# Side-chain substitutions in a nanobody against a Caldimonas LolA-related protein

The surface this nanobody covers on the LolA-related protein from Caldimonas spans strands, loops and helical segments. The strands carry tryptophans and aliphatic residues among arginines and glutamates, while the helices contribute mostly nonpolar side chains.

Target sequence: MRFVRTACLLMALSSMAGSSLAWSVTELQHLLLAQPKRAIPFEEVRESPWLVTPRISRGTLHTSARGLEKRTIEPRSETWRLLDDRLEWSSSDGQPVRRVLYADAPAIAALAIALRRTVMGELKALQGDFHIEVEGNASLWNARLRPRHPDVARSLDLIELQGSQSRLQVIIVHERSGERSTIRLQY

Starting nanobody: QVQLAETGGGLVQPGGARTLSCAASESISKINYMGWYRQAPGKPRELVAEIDKHGNTVYGDSLKGRFTISRDNAANTVNLQMNNLAPEDTALYYCNAIKIGLLGPSEYWGQGTQVTVSS

Co-folded model of the target and the binder:
């Protein structure tokens, strides 16, 4: 499915015309829908052009009736809630719950929706908001999501997804600023 | 990265008033939450006041309505008006900013400004 096969003298040096280089969003979605929808441990590495040392955090991703929750445990306890109309952020230190309305922050909205849909295996639902390129095969696949809307693209450069079979393994978020987040899912 | 500079601290008589000001290195319209915390010697840091980019405010429980936080977009500052000051208000006052970006929240703190209420 993934690799071009080349090897024949003339036409016969090509072992097959049936190259599997072209993968579709539909094919990847079918694979991802088989992934169990449960709490998933993660490690996150945040990098920026002006930081000497990356910042590392660990926690779990949870699916709930309210949406997707990213619960960080280390180095400090905090929860991101990706809801229908807003992002909520809270910590265990008694601070008020803080929120960002999606109407006020189109790039945050686009990222939150992409993360929710991706974890749910719903990649086709993102094609209206993202140009999606899929590469590889079932054993090693990659997807690149580029925002279509200019208001989003001003902040969000690219989302990369990597995985194997039904397992989403890596999410990489690229900001236009040069900052990057790498989330490794640890099944 | 947001840099914060506090001004307005100093010595004040009981019953007096003082305004603290926090200047930010970028437009405060891009900062989701700004606020003031204080820390007295031997005590944990506590919330004094916080204001979001829409003007909504939260105050610490112990202030008895004596303090007011506001945004000044023209000066690019967040200000804390403190009235009827008492010795219990003596503390190091810190400006705090929270910026919620694509990759999550980031917290920024000023160096603090001392307010001392004396006889």
């Amino acid at each position: 499915m993934r690799f071009v096969r080349t090897a024949c003298l003339l036409m016969a040096l090509s072992s097959m015309a049936g190259s599997s280089l072209a993968w579709s969003v539909t094919e990847l979605q079918h694979l991802l829908l088989a992934q169990p929808k449960r709490a998933i441990p993660f490690e996150e590495v945040r990098e920026s052009p002006w930081l000497v040392t990356p910042r590392i955090s660990r926690g779990t991703l949870h699916t709930s009736a309210r949406g997707l929750e990213k619960r960080t445990i280390e180095p400090r306890s905090e929860t991101w809630r990706l809801l229908d109309d807003r992002l909520e952020w809270s910590s265990s230190d008694g601070q008020p719950v803080r929120r960002v309305l999606y109407a006020d922050a189109p790039a945050i909205a686009a990222l939150a929706i992409a993360l929710r849909r991706t974890v749910m295996g719903e990649l086709k639902a993102l094609q209206g908001d993202f140009h999606i390129e899929v590469e590889g095969n079932a054993s090693l696949w990659n997807a690149r999501l580029r925002p279509r809307h200019p208001d989003v693209a001003r902040s969000l450069d690219l989302i990369e997804l990597q995985g194997s079979q039904s397992r989403l393994q890596v999410i990489i978020v690229h900001e236009r600023s040069g900052e990057r987040s790498t989330i490794r899912l640890q099944y | 990265q947001v840099q914060l500079a506090e001004t307005g601290g100093g010595l004040v008589q009981p019953g007096g008033a003082r305004t603290l000001s926090c200047a930010a290195s970028e437009s405060i319209s891009k900062i989701n939450y700004m606020g003031w915390y204080r820390q007295a010697p031997g005590k944990p840091r506590e919330l004094v006041a916080e204001i979001d980019k829409h003007g909504n405010t939260v105050y610490g429980d112990s202030l008895k309505g004596r303090f007011t936080i506001s945004r000044d977009n023209a000066a690019n500052t967040v200000n804390l008006q403190m009235n009827n000051l008492a010795p219990e208000d003596t503390a190091l006052y810190y400006c705090n900013a929270i910026k919620i970006g694509l990759l999550g929240p980031s917290e920024y703190w000023g160096q603090g400004t001392q307010v001392t209420v004396s006889s």

All structures and binding outcomes here come from computer prediction, not measurement. Residues are numbered sequentially along each chain, without an antibody numbering scheme.

Initially, the nanobody's CDR3 loop lays Ile98, Ile100, Leu102, Leu103 and Pro105 against the target. Binder Glu50 and Glu107 form salt bridges with target Arg98 and Arg76, respectively.

## L103I

Replacing Leu103 in CDR3 with isoleucine leaves computed binding about level. Leucine makes a backbone hydrogen bond to target Arg46 and touches a stretch including Val173, Glu175 and Ser181. Isoleucine still meets Arg46, Glu175 and Ser181 but lacks that bond, apparently at little cost. Leucine stays.

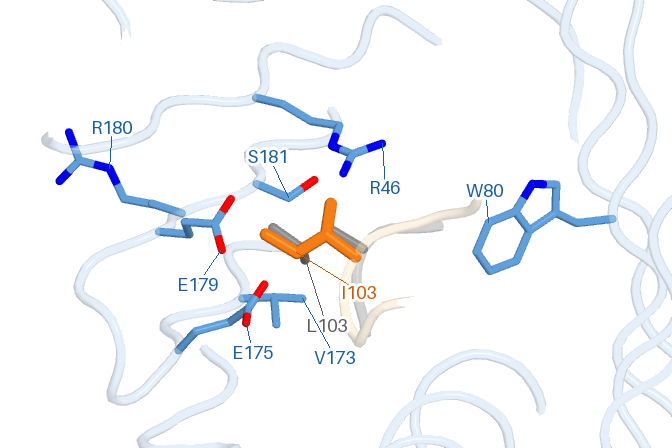
L103I, with the old side chain gray, the new one orange, and target residues including Arg46, Glu175 and Ser181 blue. Here and below, any dashes link polar atoms that lie close in one sampled model; the text goes by what most predictions agree on, which may be fewer bonds.

## I100Y

The CDR3 mutant I100Y ranks worse than the starting design. Isoleucine rests against target Val100, whereas the tyrosine mutant cannot be placed reliably, so contacts cannot explain the decline.

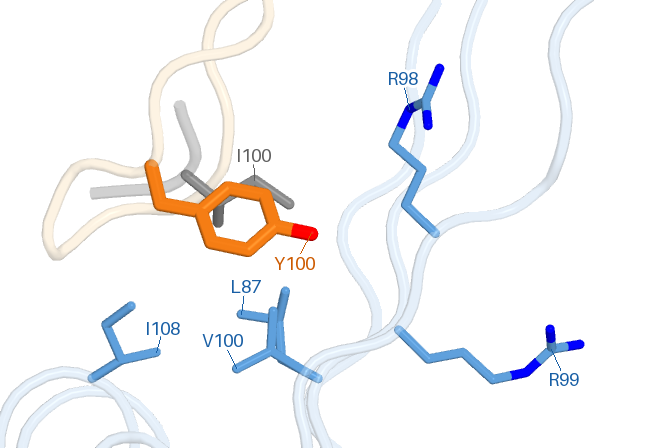
I100Y near target Leu87, Val100 and Ile108.

## N96L and G104K

With N96L and G104K together in CDR3, computed binding goes up sharply. Binder Asn96 has no stable contact, and leucine only grazes target Arg98. Binder Gly104 skims target Arg46 and Trp80, while lysine lies along Arg46 and forms salt bridges with Glu175 and Glu179. Nearby, binder Leu103 trades target Val173 and Ser181 for Leu82 and Leu87.

Charge pairing is a plausible explanation, although neither substitution is tested alone. Both are carried forward.

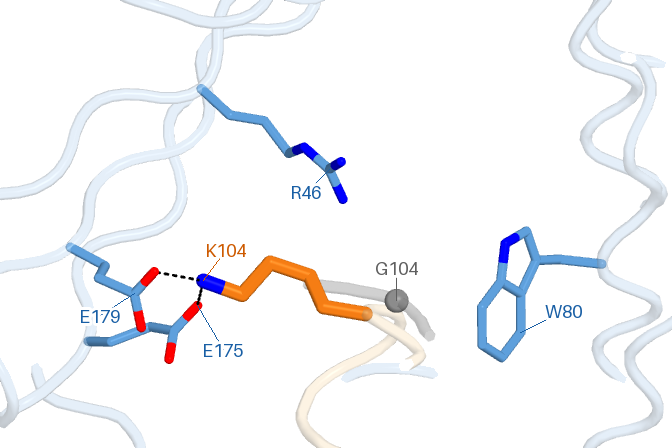
G104K with target Arg46, Trp80, Glu175 and Glu179.

## I100F

I100F ranks about even with the best design so far. Binder Ile100 now touches target Trp80 and Val100; phenylalanine keeps these and reaches Trp89 and Arg98. A larger nonpolar group seems to fit without adding anything, so isoleucine remains.

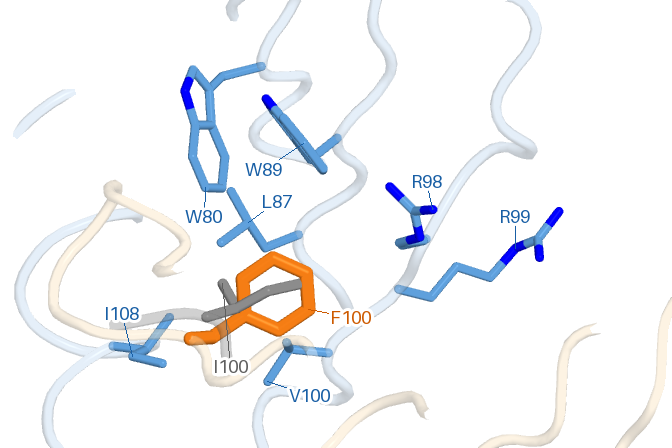
I100F among target Trp80, Trp89, Arg98 and Val100.

## I98Q

For I98Q in CDR3, the predicted effect is negative. Isoleucine sits against target Trp89 and Arg98. Glutamine hydrogen-bonds to Arg98 but leaves Trp89, and binder Tyr37 loses its own bond to Arg98. The new polar contact probably fails to repay the lost nonpolar packing.

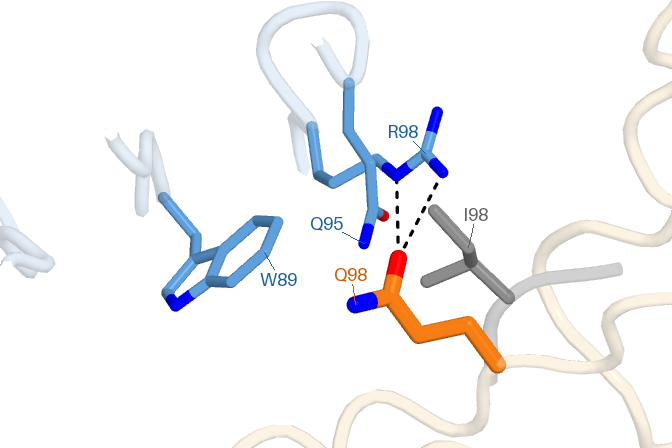
I98Q beside target Trp89, Gln95 and Arg98.

## I98F

At the same position, I98F is favored by the calculation. Phenylalanine meets target Trp89 and Arg98 just as isoleucine does, but a flat ring may better suit the indole and guanidinium groups. Elsewhere, binder Glu50 gains contact with target Pro96 and binder Glu107 hydrogen-bonds to target Gln95, while the bond from binder Tyr37 to Arg98 disappears. Phe98 is kept.

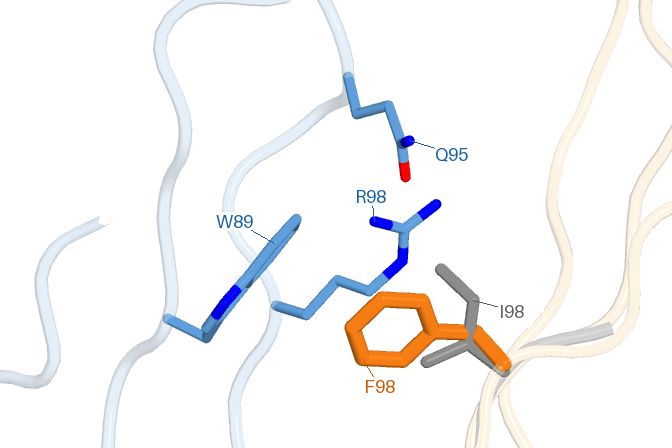
I98F beside target Trp89, Gln95 and Arg98.

## I100K

I100K sends computed binding far down. Isoleucine covers target Trp80 and Val100, and the lysine mutant has no dependable bound arrangement. The likely cost is putting a charge against nonpolar groups.

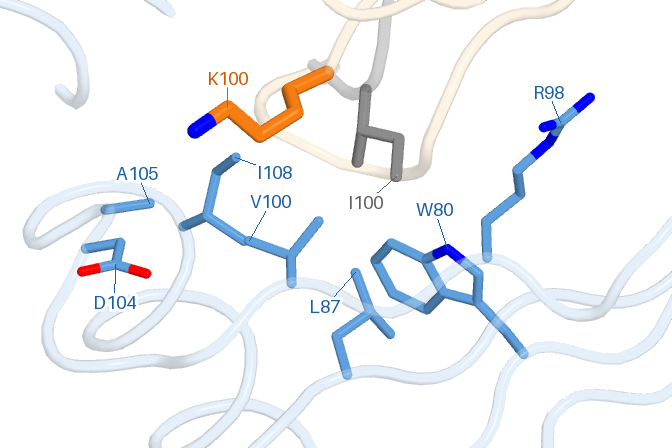
I100K near target Trp80, Val100 and Asp104.

## F98Y and I100P

Combining F98Y with I100P has a strongly negative predicted effect. Tyrosine retains phenylalanine's contacts with target Trp89 and Arg98, and proline retains isoleucine's with Trp80 and Val100 while adding Ile108. These contacts do not explain the drop. Proline may strain the loop, but the tyrosine hydroxyl could also matter.

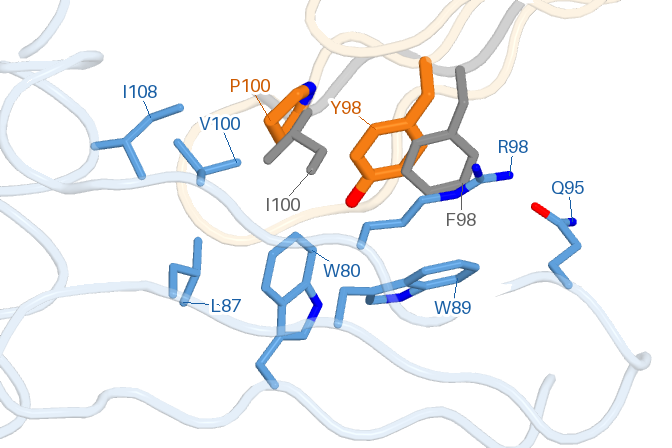
F98Y and I100P with target Trp80, Trp89, Arg98 and Val100.

## Y33R

In CDR1, Y33R ranks far worse than the best design so far. Tyrosine lies against target Arg98 and hydrogen-bonds to the backbone of Arg99. The mutant's placement is uncertain, though an arginine facing these arginines would plausibly be repelled.

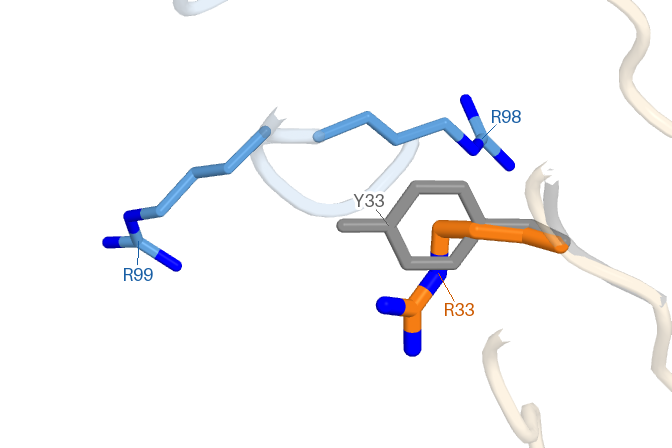
Y33R laid onto the earlier design's pose, beside target Arg98 and Arg99.

## F98L and I100M

The pair F98L and I100M is heavily disfavored by the calculation. Leucine keeps target Arg98 but loses the ring's contact with Trp89. Methionine reaches Trp89 while preserving isoleucine's contacts with Trp80 and Val100. Both replacements are nonpolar, suggesting that shape or flexibility matters too, though their effects cannot be separated.

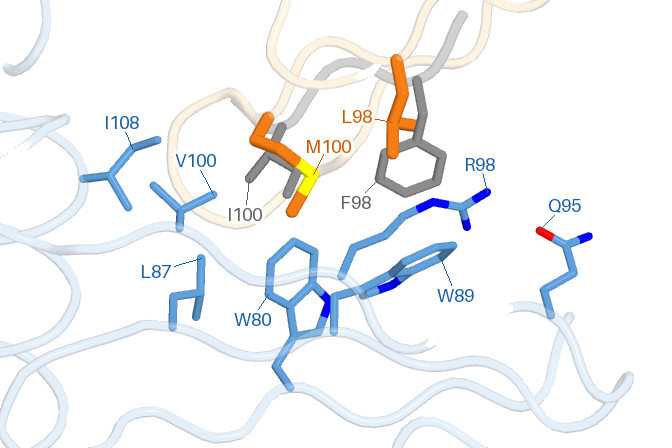
F98L and I100M with target Trp80, Trp89, Arg98 and Val100.

## I100R and G101S

When CDR3 takes I100R and G101S, computed binding falls steeply. Beforehand, binder Ile100 touches target Trp80 and Val100, and binder Gly101 brushes target Ile108. No trustworthy pose emerges for the mutant. A charge penalty would agree with I100K, but serine may contribute.

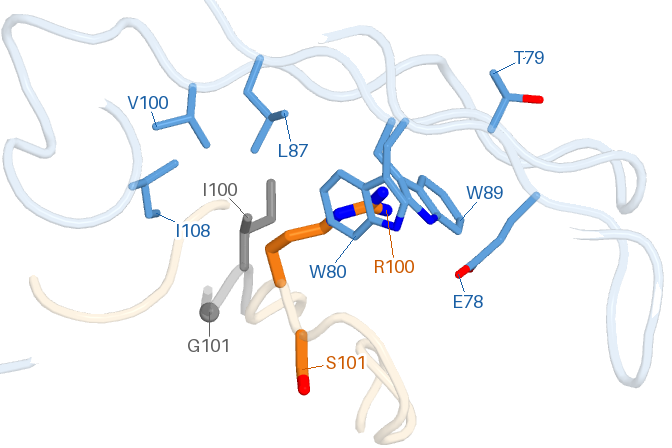
I100R and G101S laid onto the earlier design's pose, near target Trp80, Val100 and Ile108.

## P105G

P105G in CDR3 has a positive predicted effect. Proline leans on target Trp80, which glycine hardly reaches, while binder Tyr37 regains its hydrogen bond to target Arg98. Reduced local contact does not itself explain a gain; perhaps a freer backbone lets the loop settle more comfortably. Gly105 joins the best design so far.

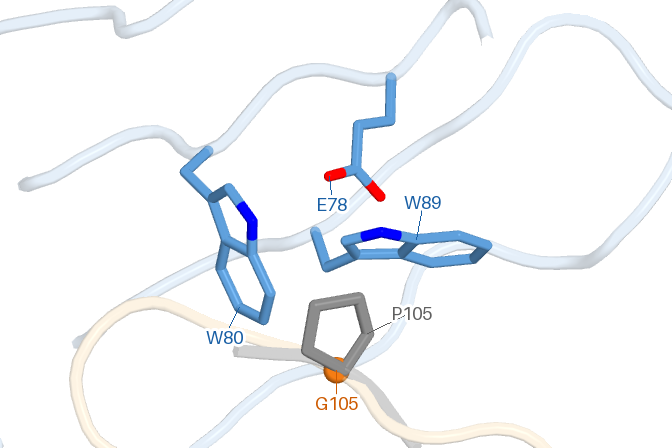
P105G with target Glu78, Trp80 and Trp89.

## Y33R with Gly105 in place

On this updated background, Y33R is again strongly disfavored by the calculation. Arginine finds no lasting partner to replace tyrosine's contacts with target Arg98 and Arg99. Binder Tyr37 also leaves target Gln95, and binder Leu47 and Glu50 leave target Pro96, suggesting a disturbance that spreads beyond CDR1.

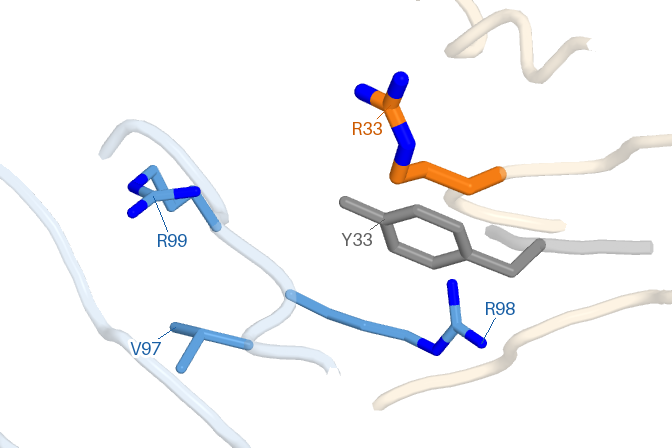
Y33R near target Val97, Arg98 and Arg99.

## L96Q and I100Q

The mutant carrying L96Q and I100Q ranks far worse. Binder Gln96 turns leucine's glancing contact with target Arg98 into a hydrogen bond, while binder Tyr37 loses its bond there. Binder Gln100 keeps target Val100 but exchanges Trp80 for Leu87 and Ile108. An amide in such oily surroundings is probably costly, although either substitution could be responsible.

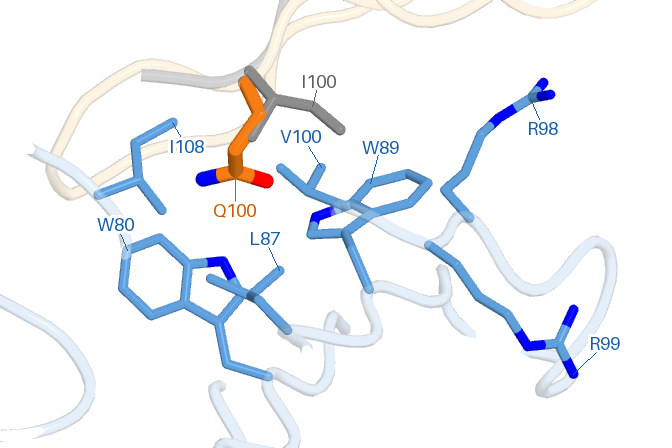
I100Q among target Trp80, Leu87, Val100 and Ile108.

## L102V

With L102V in CDR3, computed binding goes down. Leucine spans target Ala107, Ile108, Leu111, Leu156 and Glu175, whereas valine reaches only Ile108 and Leu111. The shorter side chain appears to underfill this largely hydrophobic site.

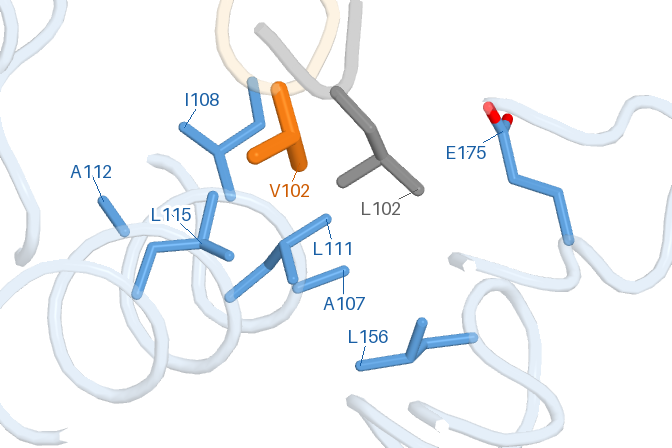
L102V with target Ala107, Ile108, Leu111 and Leu156.

## Y33W

The predicted effect of Y33W is roughly neutral. Tryptophan maintains tyrosine's contact with target Arg98 but lacks the hydrogen bond to the Arg99 backbone. Alongside Y33R, this suggests that the aromatic face matters more than the hydroxyl. Tyrosine is retained.

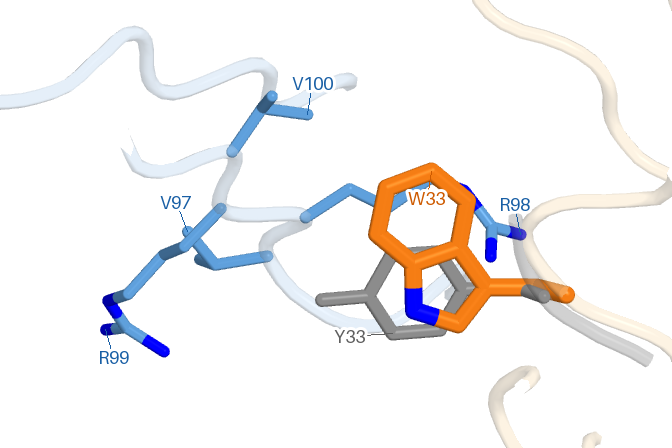
Y33W near target Val97, Arg98, Arg99 and Val100.

## The resulting design

The best design overall carries N96L, I98F, G104K and P105G. It ranks far better than the start, and its interface is predicted with confidence.

Final nanobody: QVQLAETGGGLVQPGGARTLSCAASESISKINYMGWYRQAPGKPRELVAEIDKHGNTVYGDSLKGRFTISRDNAANTVNLQMNNLAPEDTALYYCLAFKIGLLKGSEYWGQGTQVTVSS

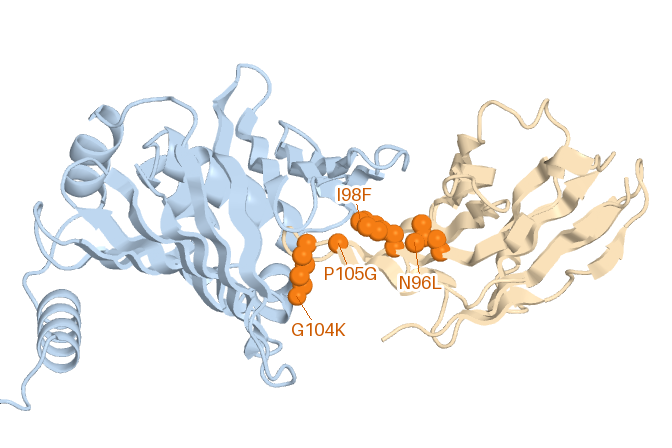
The whole final complex, with the target pale blue, the binder pale orange, and side chains that differ from the start as orange spheres.

## What this target wants from a binder

The predictions favor aromatic side chains around target Arg98: tyrosine or tryptophan at binder position 33, and phenylalanine at 98, where it also meets target Trp89. Binder Tyr37 and Glu50 supply that arginine's polar partners.

Further along CDR3, they favor isoleucine or phenylalanine at 100 over target Trp80 and Val100, and leucine's reach at 102. Position 103 accepts leucine or isoleucine, and glycine is preferred to proline at 105. Lysine at 104, facing target Glu175 and Glu179, brings a large predicted gain in combination with Leu96.

The calculations argue against arginine at 33, glutamine at 98, tyrosine or lysine at 100, and valine at 102. Proline, methionine, arginine and glutamine at 100 are also suspect, though each appears only alongside another substitution.